Shaping a nanobody against TsaE

The target is the tRNA threonylcarbamoyladenosine biosynthesis protein TsaE from Alphaproteobacteria: MYLYKSTLNSVSQTKNIANYLYKLSKKGDMFALYGDIGVGKTTFVRYFINSANKTEYVPSPSYNIYFKYYSKKAAIYHMDAWRIENDLEIFNLGVSDFFNDSIFLIEWADKVDSLLPTSKLKITLEYRKNLRTISFHGNASWKKRLNKDFKRCFFEN

The binder is a nanobody, which starts as: DVQLVESGGGSVQAGGSLRLSCAASGRISGVKVMAWFRQAPGKEREFVVAILLSNGRTSYADSVKGRFTISVDNAKDTVYLQMNSLKPEDTAVYYCAAYKQNPETQTVELYWGLGTQVTVSS

In silico complex, binder last:
Amino acid sequence: MYLYKSTLNSVSQTKNIANYLYKLSKKGDMFALYGDIGVGKTTFVRYFINSANKTEYVPSPSYNIYFKYYSKKAAIYHMDAWRIENDLEIFNLGVSDFFNDSIFLIEWADKVDSLLPTSKLKITLEYRKNLRTISFHGNASWKKRLNKDFKRCFFEN
Amino acid sequence: DVQLVESGGGSVQAGGSLRLSCAASGRISGVKVMAWFRQAPGKEREFVVAILLSNGRTSYADSVKGRFTISVDNAKDTVYLQMNSLKPEDTAVYYCAAYKQNPETQTVELYWGLGTQVTVSS
């Protein structure tokens, strides 16, 4: 279900949102990122992982691979599905073994959407006519978790 | 919640064929994908093939493509793995797996059978 949409006026807002979502996150959460090339998906992931590990280097996983990062609450997996042609390839990559036991961030999630947990938080980034927007879709649990405090991320620097 | 029982394993000479079966039972509603994995001694479990139950789309590991074929008998809740042109490197315990989207918890669940041994001698 639709949860929330806002404009992004600065990189600082992206950082605040990513930091908030990391702090809220728990084992088994999946953050699925949608949007065209260059809209800021990897930047969002970088801020999220750096909330757990400030000095971590976060490259783009450009060859249908994933990277694992450690955090106090759970392992964080970062995957880029850009080059996946057949969604069943996720089983060849072995990433499904980690969905329930980790925090999982996936770029180009549309490539594998039907095989992702339905409890995922869908995050859509768009950049059109110099306007950058972020929108959120999730289940009833996510609606409850993304309450009034979350909205402050868009108004506080 | 989902029980998977493999059968059909055994010993064959290189170039031979075997057909594995995996019978699924229990709370199989919500199972979306059936798959075969294998594990040789001292090695990590590796992917062999998966099939999407809704439309029959498949994905094979490169090492078995063209030699192995997955199929489904929906009436018997059974998945088959036809293995042709077997090689000594195909020797492993073969595991059936079921990938289920649980509608109540909205999580995914991965269920495993106990495995069946396949041995290919040169």

The site combines a helical surface, including target L88, F91, F99 and L115, with loops carrying N86, N100, P117, T118, S119 and N139. The binder's CDR1, CDR2 and framework F47 sit mainly against the helices, while CDR3 reaches across to the loops. Numbering is sequential along each chain, with no antibody scheme. Every structure and outcome here is computed, and none has been confirmed by experiment.

Does the candidate with V33A in CDR1 and Q106G in CDR3 improve predicted binding? Yes, it does. Binder A33 gives up target L88 but keeps F91, which now also meets binder A50, perhaps because alanine leaves the ring more room. G106 loses the side-chain contacts with target T118, S119 and N139, yet the backbone hydrogen bonds to T118 and S119 survive. Neither substitution can be credited alone, and both carry forward into the running best.

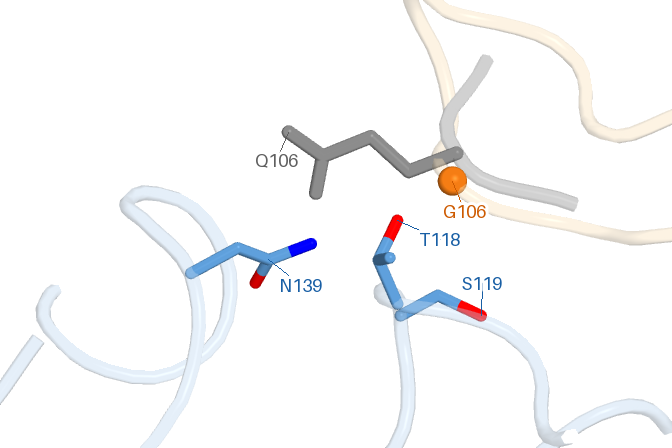
Q106G beside target T118, S119 and N139, with the old side chain gray, the new one orange and target residues blue. Throughout, dashed lines are the polar contacts of just the one model drawn; a bond that most other predictions lack is treated as absent in the text.

What happens to predicted affinity with L52K in CDR2 and V108P in CDR3? It falls. Binder K52 keeps target L88 and adds a salt bridge to D87 and a hydrogen bond to S114. P108 retains valine's contacts with target F99, P117 and N100, though binder A50 loses F91. The contacts mostly look richer, so they do not explain the drop.

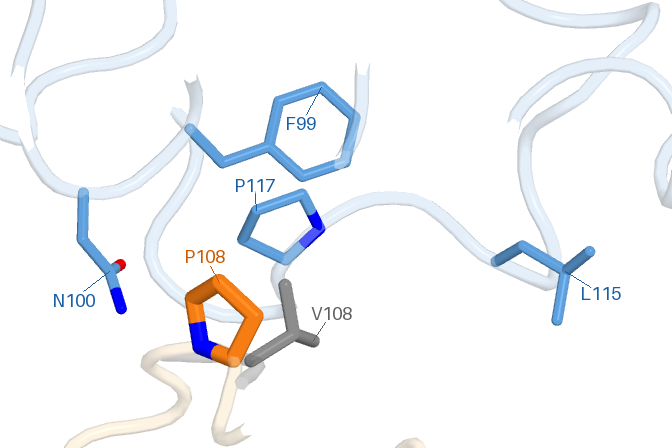
V108P with target F99, N100, L115 and P117.

Would Y99D and E109D, both in CDR3, make a stronger or weaker binder in the model? Much weaker. The candidate has no reliable placement on the target. In the running best, binder Y99 lies against target F91, S96 and L115 and hydrogen bonds to the L115 backbone, while E109 only grazes N100. A short, charged aspartate probably suits that greasy patch poorly.

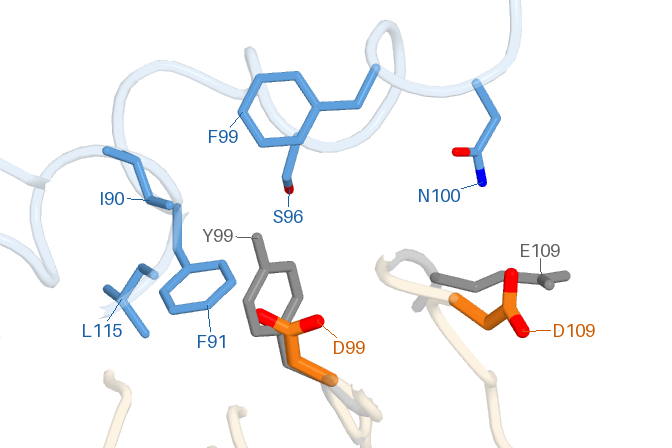
Y99D and E109D laid onto the earlier pose, near target F91, S96, N100 and L115.

If the binder carried I51L in CDR2 and V108L, would predicted binding get stronger? No, it would weaken sharply. Binder position 51 loses only a faint touch on target L88. L108 still meets target F99 and P117, but its backbone hydrogen bond to N100 goes, as does the packing of binder Y99 against target L115. The longer side chain may be nudging CDR3 out of place.

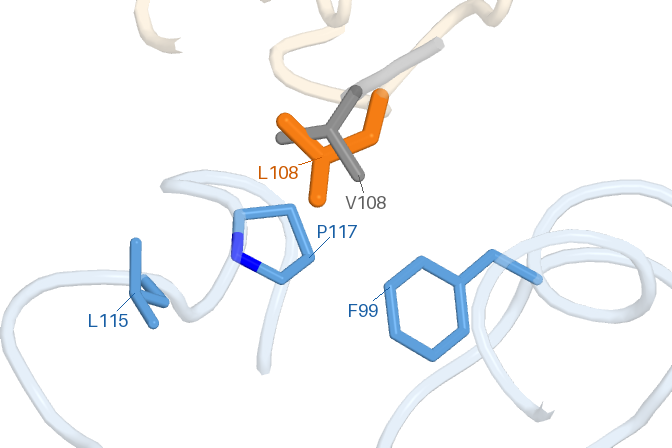
V108L with target F99, L115 and P117.

Is pairing Q101N with V108T in CDR3 a favourable change? No, the prediction is unfavourable. The shorter binder N101 still touches target T118 but loses the hydrogen bond to its backbone. T108 keeps target P117 and N100 and lets go of F99. Threonine swaps one of valine's methyl groups for a hydroxyl, plausibly a poorer partner for an aromatic ring.

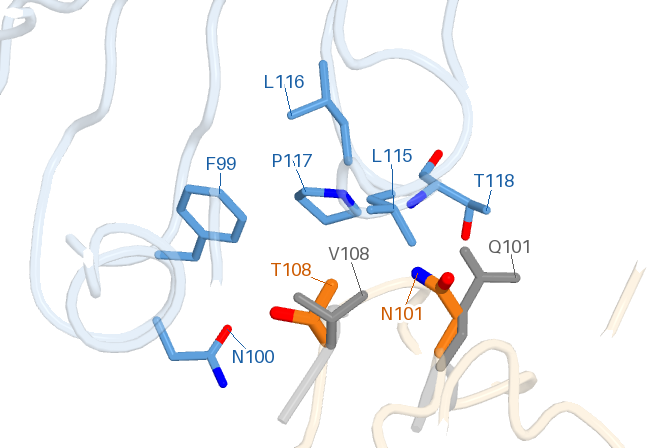
V108T and Q101N with target F99, N100, P117 and T118.

Does the I51A and Y99V candidate improve modelled binding? No, it is a large regression. No trustworthy complex emerges, so there are no new contacts to read. Valine is hydrophobic but probably too short to span target F91 and L115 as tyrosine does. Binder I51 hardly meets the target, though trimming it could unsettle the nanobody's own core.

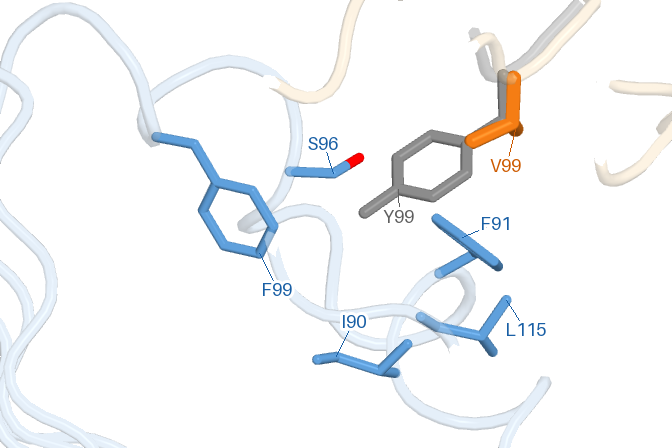
Y99V with target F91, S96 and L115.

What happens to predicted affinity when Y99S and E109D are introduced? It falls steeply. Binder S99 holds only target F91, losing S96 and both the packing and the hydrogen bond at L115. Binder K32 also loses its hydrogen bond to the target S114 backbone. D109 gains a hydrogen bond to target N100 and binder L52 reaches L115, but these seem poor compensation for the missing ring.

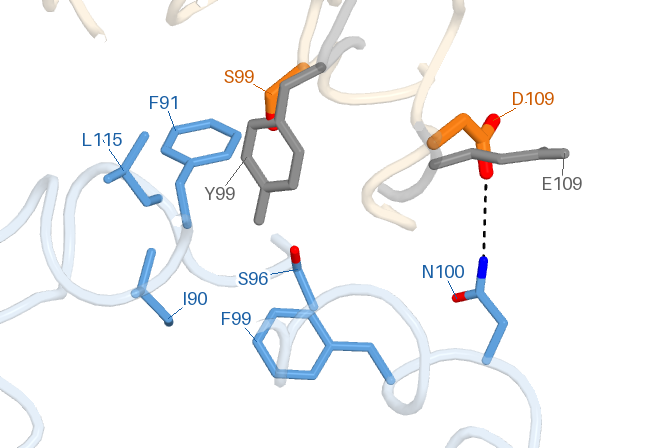
Y99S and E109D with target F91, S96, N100 and L115.

With R57Q in CDR2 and T107G in CDR3, is the modelled binder stronger or weaker? Far weaker. Binder R57 forms a salt bridge with target D87, whereas neutral Q57 just rests against N86. The bond from binder K32 to target S114 goes too. Position 107 is marginal to the interface either way, but glycine may loosen the loop, so the lost charge pair is only one possible cause.

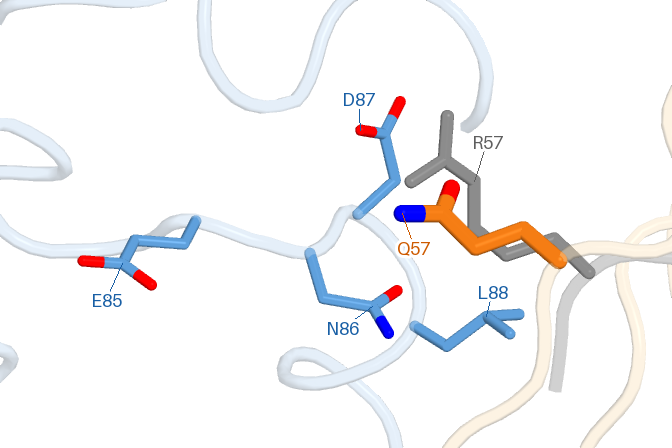
R57Q with target E85, N86, D87 and L88.

If the binder carried Q101E and G106Q, would predicted binding get stronger? Yes, it would. Binder E101 keeps glutamine's contacts with target T118 and adds a hydrogen bond to its side chain, a natural pairing of carboxylate and hydroxyl. Restored Q106 again lies against target T118 and S119 and bonds to N139, while binder L110 picks up F91. Either substitution could be responsible, and both enter the running best.

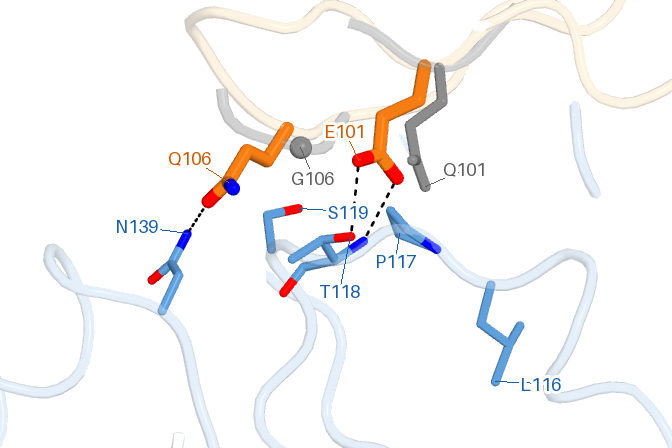
G106Q and Q101E with target T118, S119 and N139.

Would Y99H with E101T be favourable? No, it is predicted to be strongly unfavourable. Binder H99 preserves tyrosine's contacts with target F91 and L115, hydrogen bond included. T101, however, loses the hydrogen bonds to target T118 and only skims the loop, and binder K32 lets go of S114. The lost reach at 101 is a plausible cause, though histidine is not cleared.

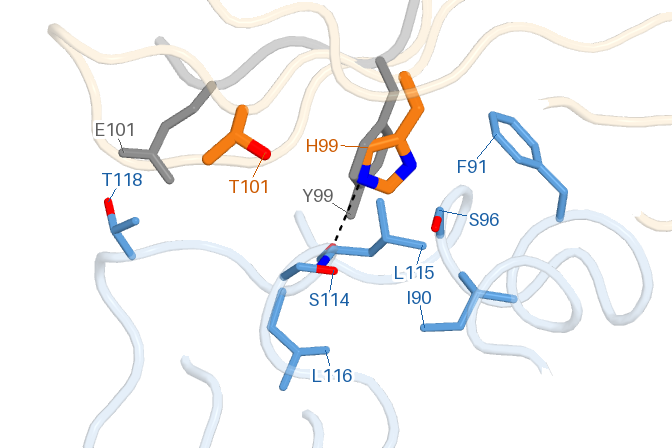
Y99H and E101T with target F91, L115 and T118.

Does the candidate with V31I in CDR1 and Q106E improve predicted binding? No, it is about level, and the running best stands. Binder position 31 makes no lasting target contact with either residue. E106 reproduces glutamine's contacts with target T118, S119 and N139, suggesting that this spot accepts an acid as readily as an amide.

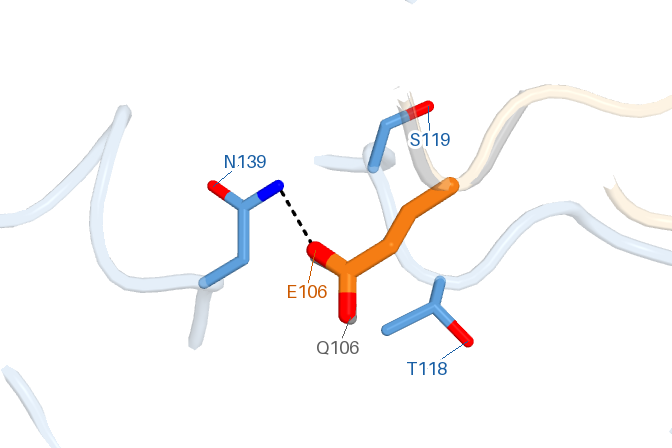
Q106E with target T118, S119 and N139.

What happens to expected affinity with A33T and the CDR2 substitution S59T? It drops a long way. The candidate cannot be placed with confidence. Binder A33 and S59 sit against target F91 and L88 respectively, and threonine adds a branch close to the backbone at each. Crowding is conceivable, but the similarly shaped valine fits at 33 in the starting design, so the cause is unclear.

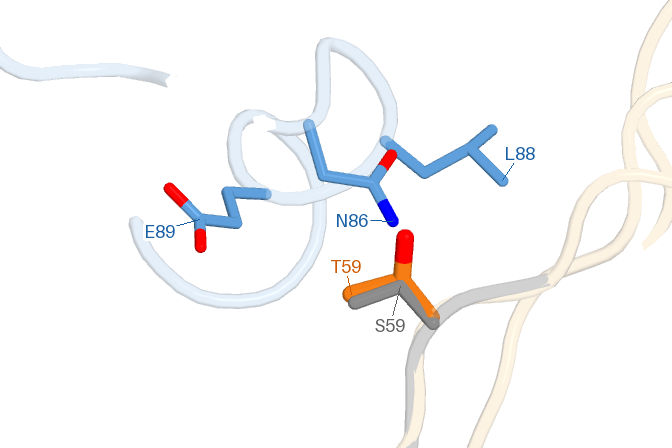
S59T laid onto the earlier pose, near target N86, L88 and E89.

Would A33P and V108T give a stronger or weaker predicted binder? Much weaker. Again the model finds no dependable arrangement. Proline removes a backbone hydrogen bond donor and may distort the binder where it faces target F91. V108T has already appeared in a weaker candidate, where it lost target F99, so both could contribute.

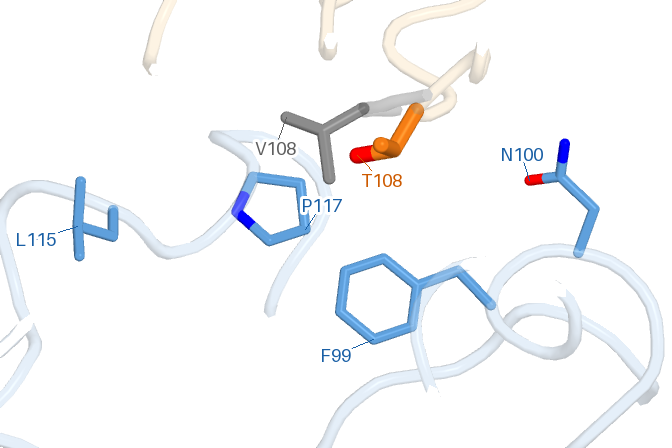
V108T with target F99, N100, L115 and P117.

If the binder carried I51V and Y99I, would modelled binding strengthen? No, it would weaken greatly. Binder V51 brushes target L88 much as isoleucine does. I99 keeps target F91 but loses L115 and its backbone hydrogen bond. Around F91, binder A35 and F37 come into contact as L110 drops away. Hydrophobicity alone seems insufficient at 99.

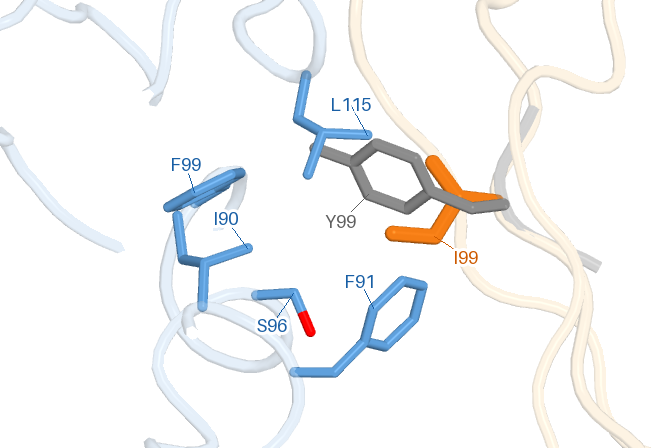
Y99I with target F91, S96 and L115.

Is A33Y together with R57F a favourable change? No, the prediction is very unfavourable. No convincing binding arrangement remains. Tyrosine may be too bulky where binder A33 meets target F91, and phenylalanine cannot replace the salt bridge from binder R57 to target D87.

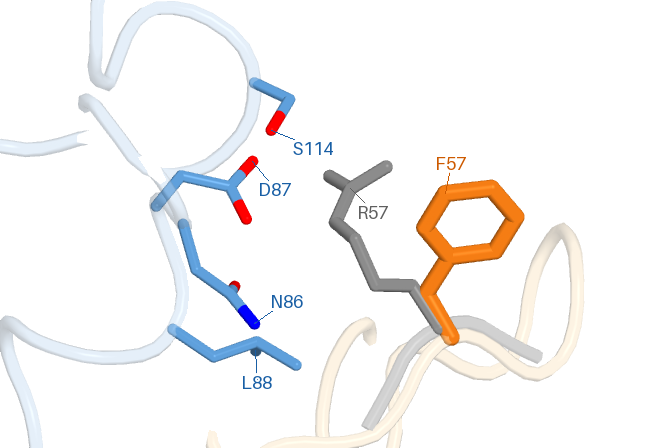
R57F laid onto the earlier pose, near target N86, D87 and L88.

Does the S59L and E109V candidate improve predicted binding? No, it is about the same, and neither substitution is kept. Binder L59 extends from target L88 to N86 and E89, but binder L52 loses L88 and L110 loses F91, so gains and losses may cancel. V109, like the glutamate, scarcely meets target N100.

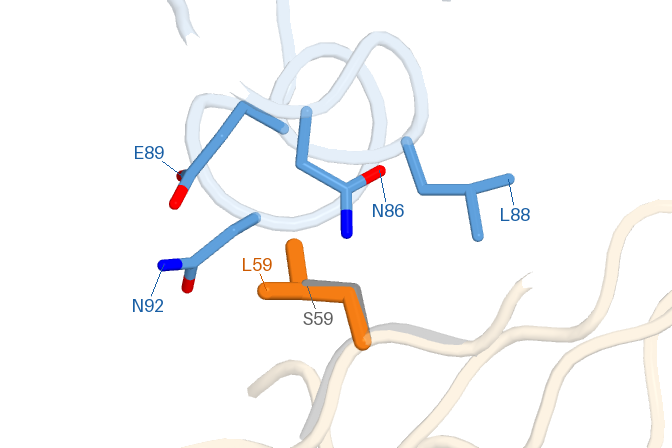
S59L with target N86, L88, E89 and N92.

The best design overall comes from the Q101E and G106Q candidate. With glutamine back at 106, it differs from the start only by V33A and Q101E. It is predicted to bind far better than the start, and its interface is modelled with confidence.

Its sequence is: DVQLVESGGGSVQAGGSLRLSCAASGRISGVKAMAWFRQAPGKEREFVVAILLSNGRTSYADSVKGRFTISVDNAKDTVYLQMNSLKPEDTAVYYCAAYKENPETQTVELYWGLGTQVTVSS

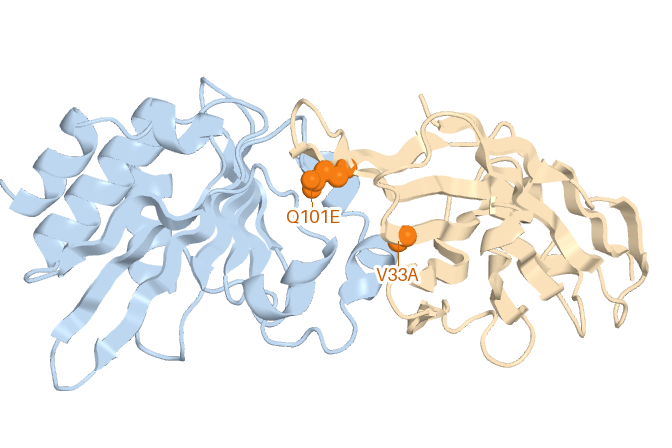
The final complex, with the target pale blue, the binder pale orange and side chains that differ from the start as orange spheres.

What does this target want? Substitutions come in pairs here, so the lessons for single positions are inferences. The predictions favor hydrophobic cover for target L88 and F91, supplied by binder F47, A50, L52, L110 and a small alanine at 33. They favor tyrosine at binder 99, bridging target F91 and L115, and a compact valine at 108 against target F99 and P117.

Around that core, they favor polar side chains with reach: arginine at binder 57 for target D87, K32 for the S114 backbone, glutamate at 101 for T118, and glutamine or glutamate at 106 for N139, with its backbone paired to T118 and S119. Binder positions 31 and 109 look more forgiving. The predictions discourage replacing Y99 or V108, shortening 101, removing the charge at 57, or putting threonine, proline or tyrosine at 33. Every candidate that alters I51 also fares poorly, though always alongside a change at a key contact.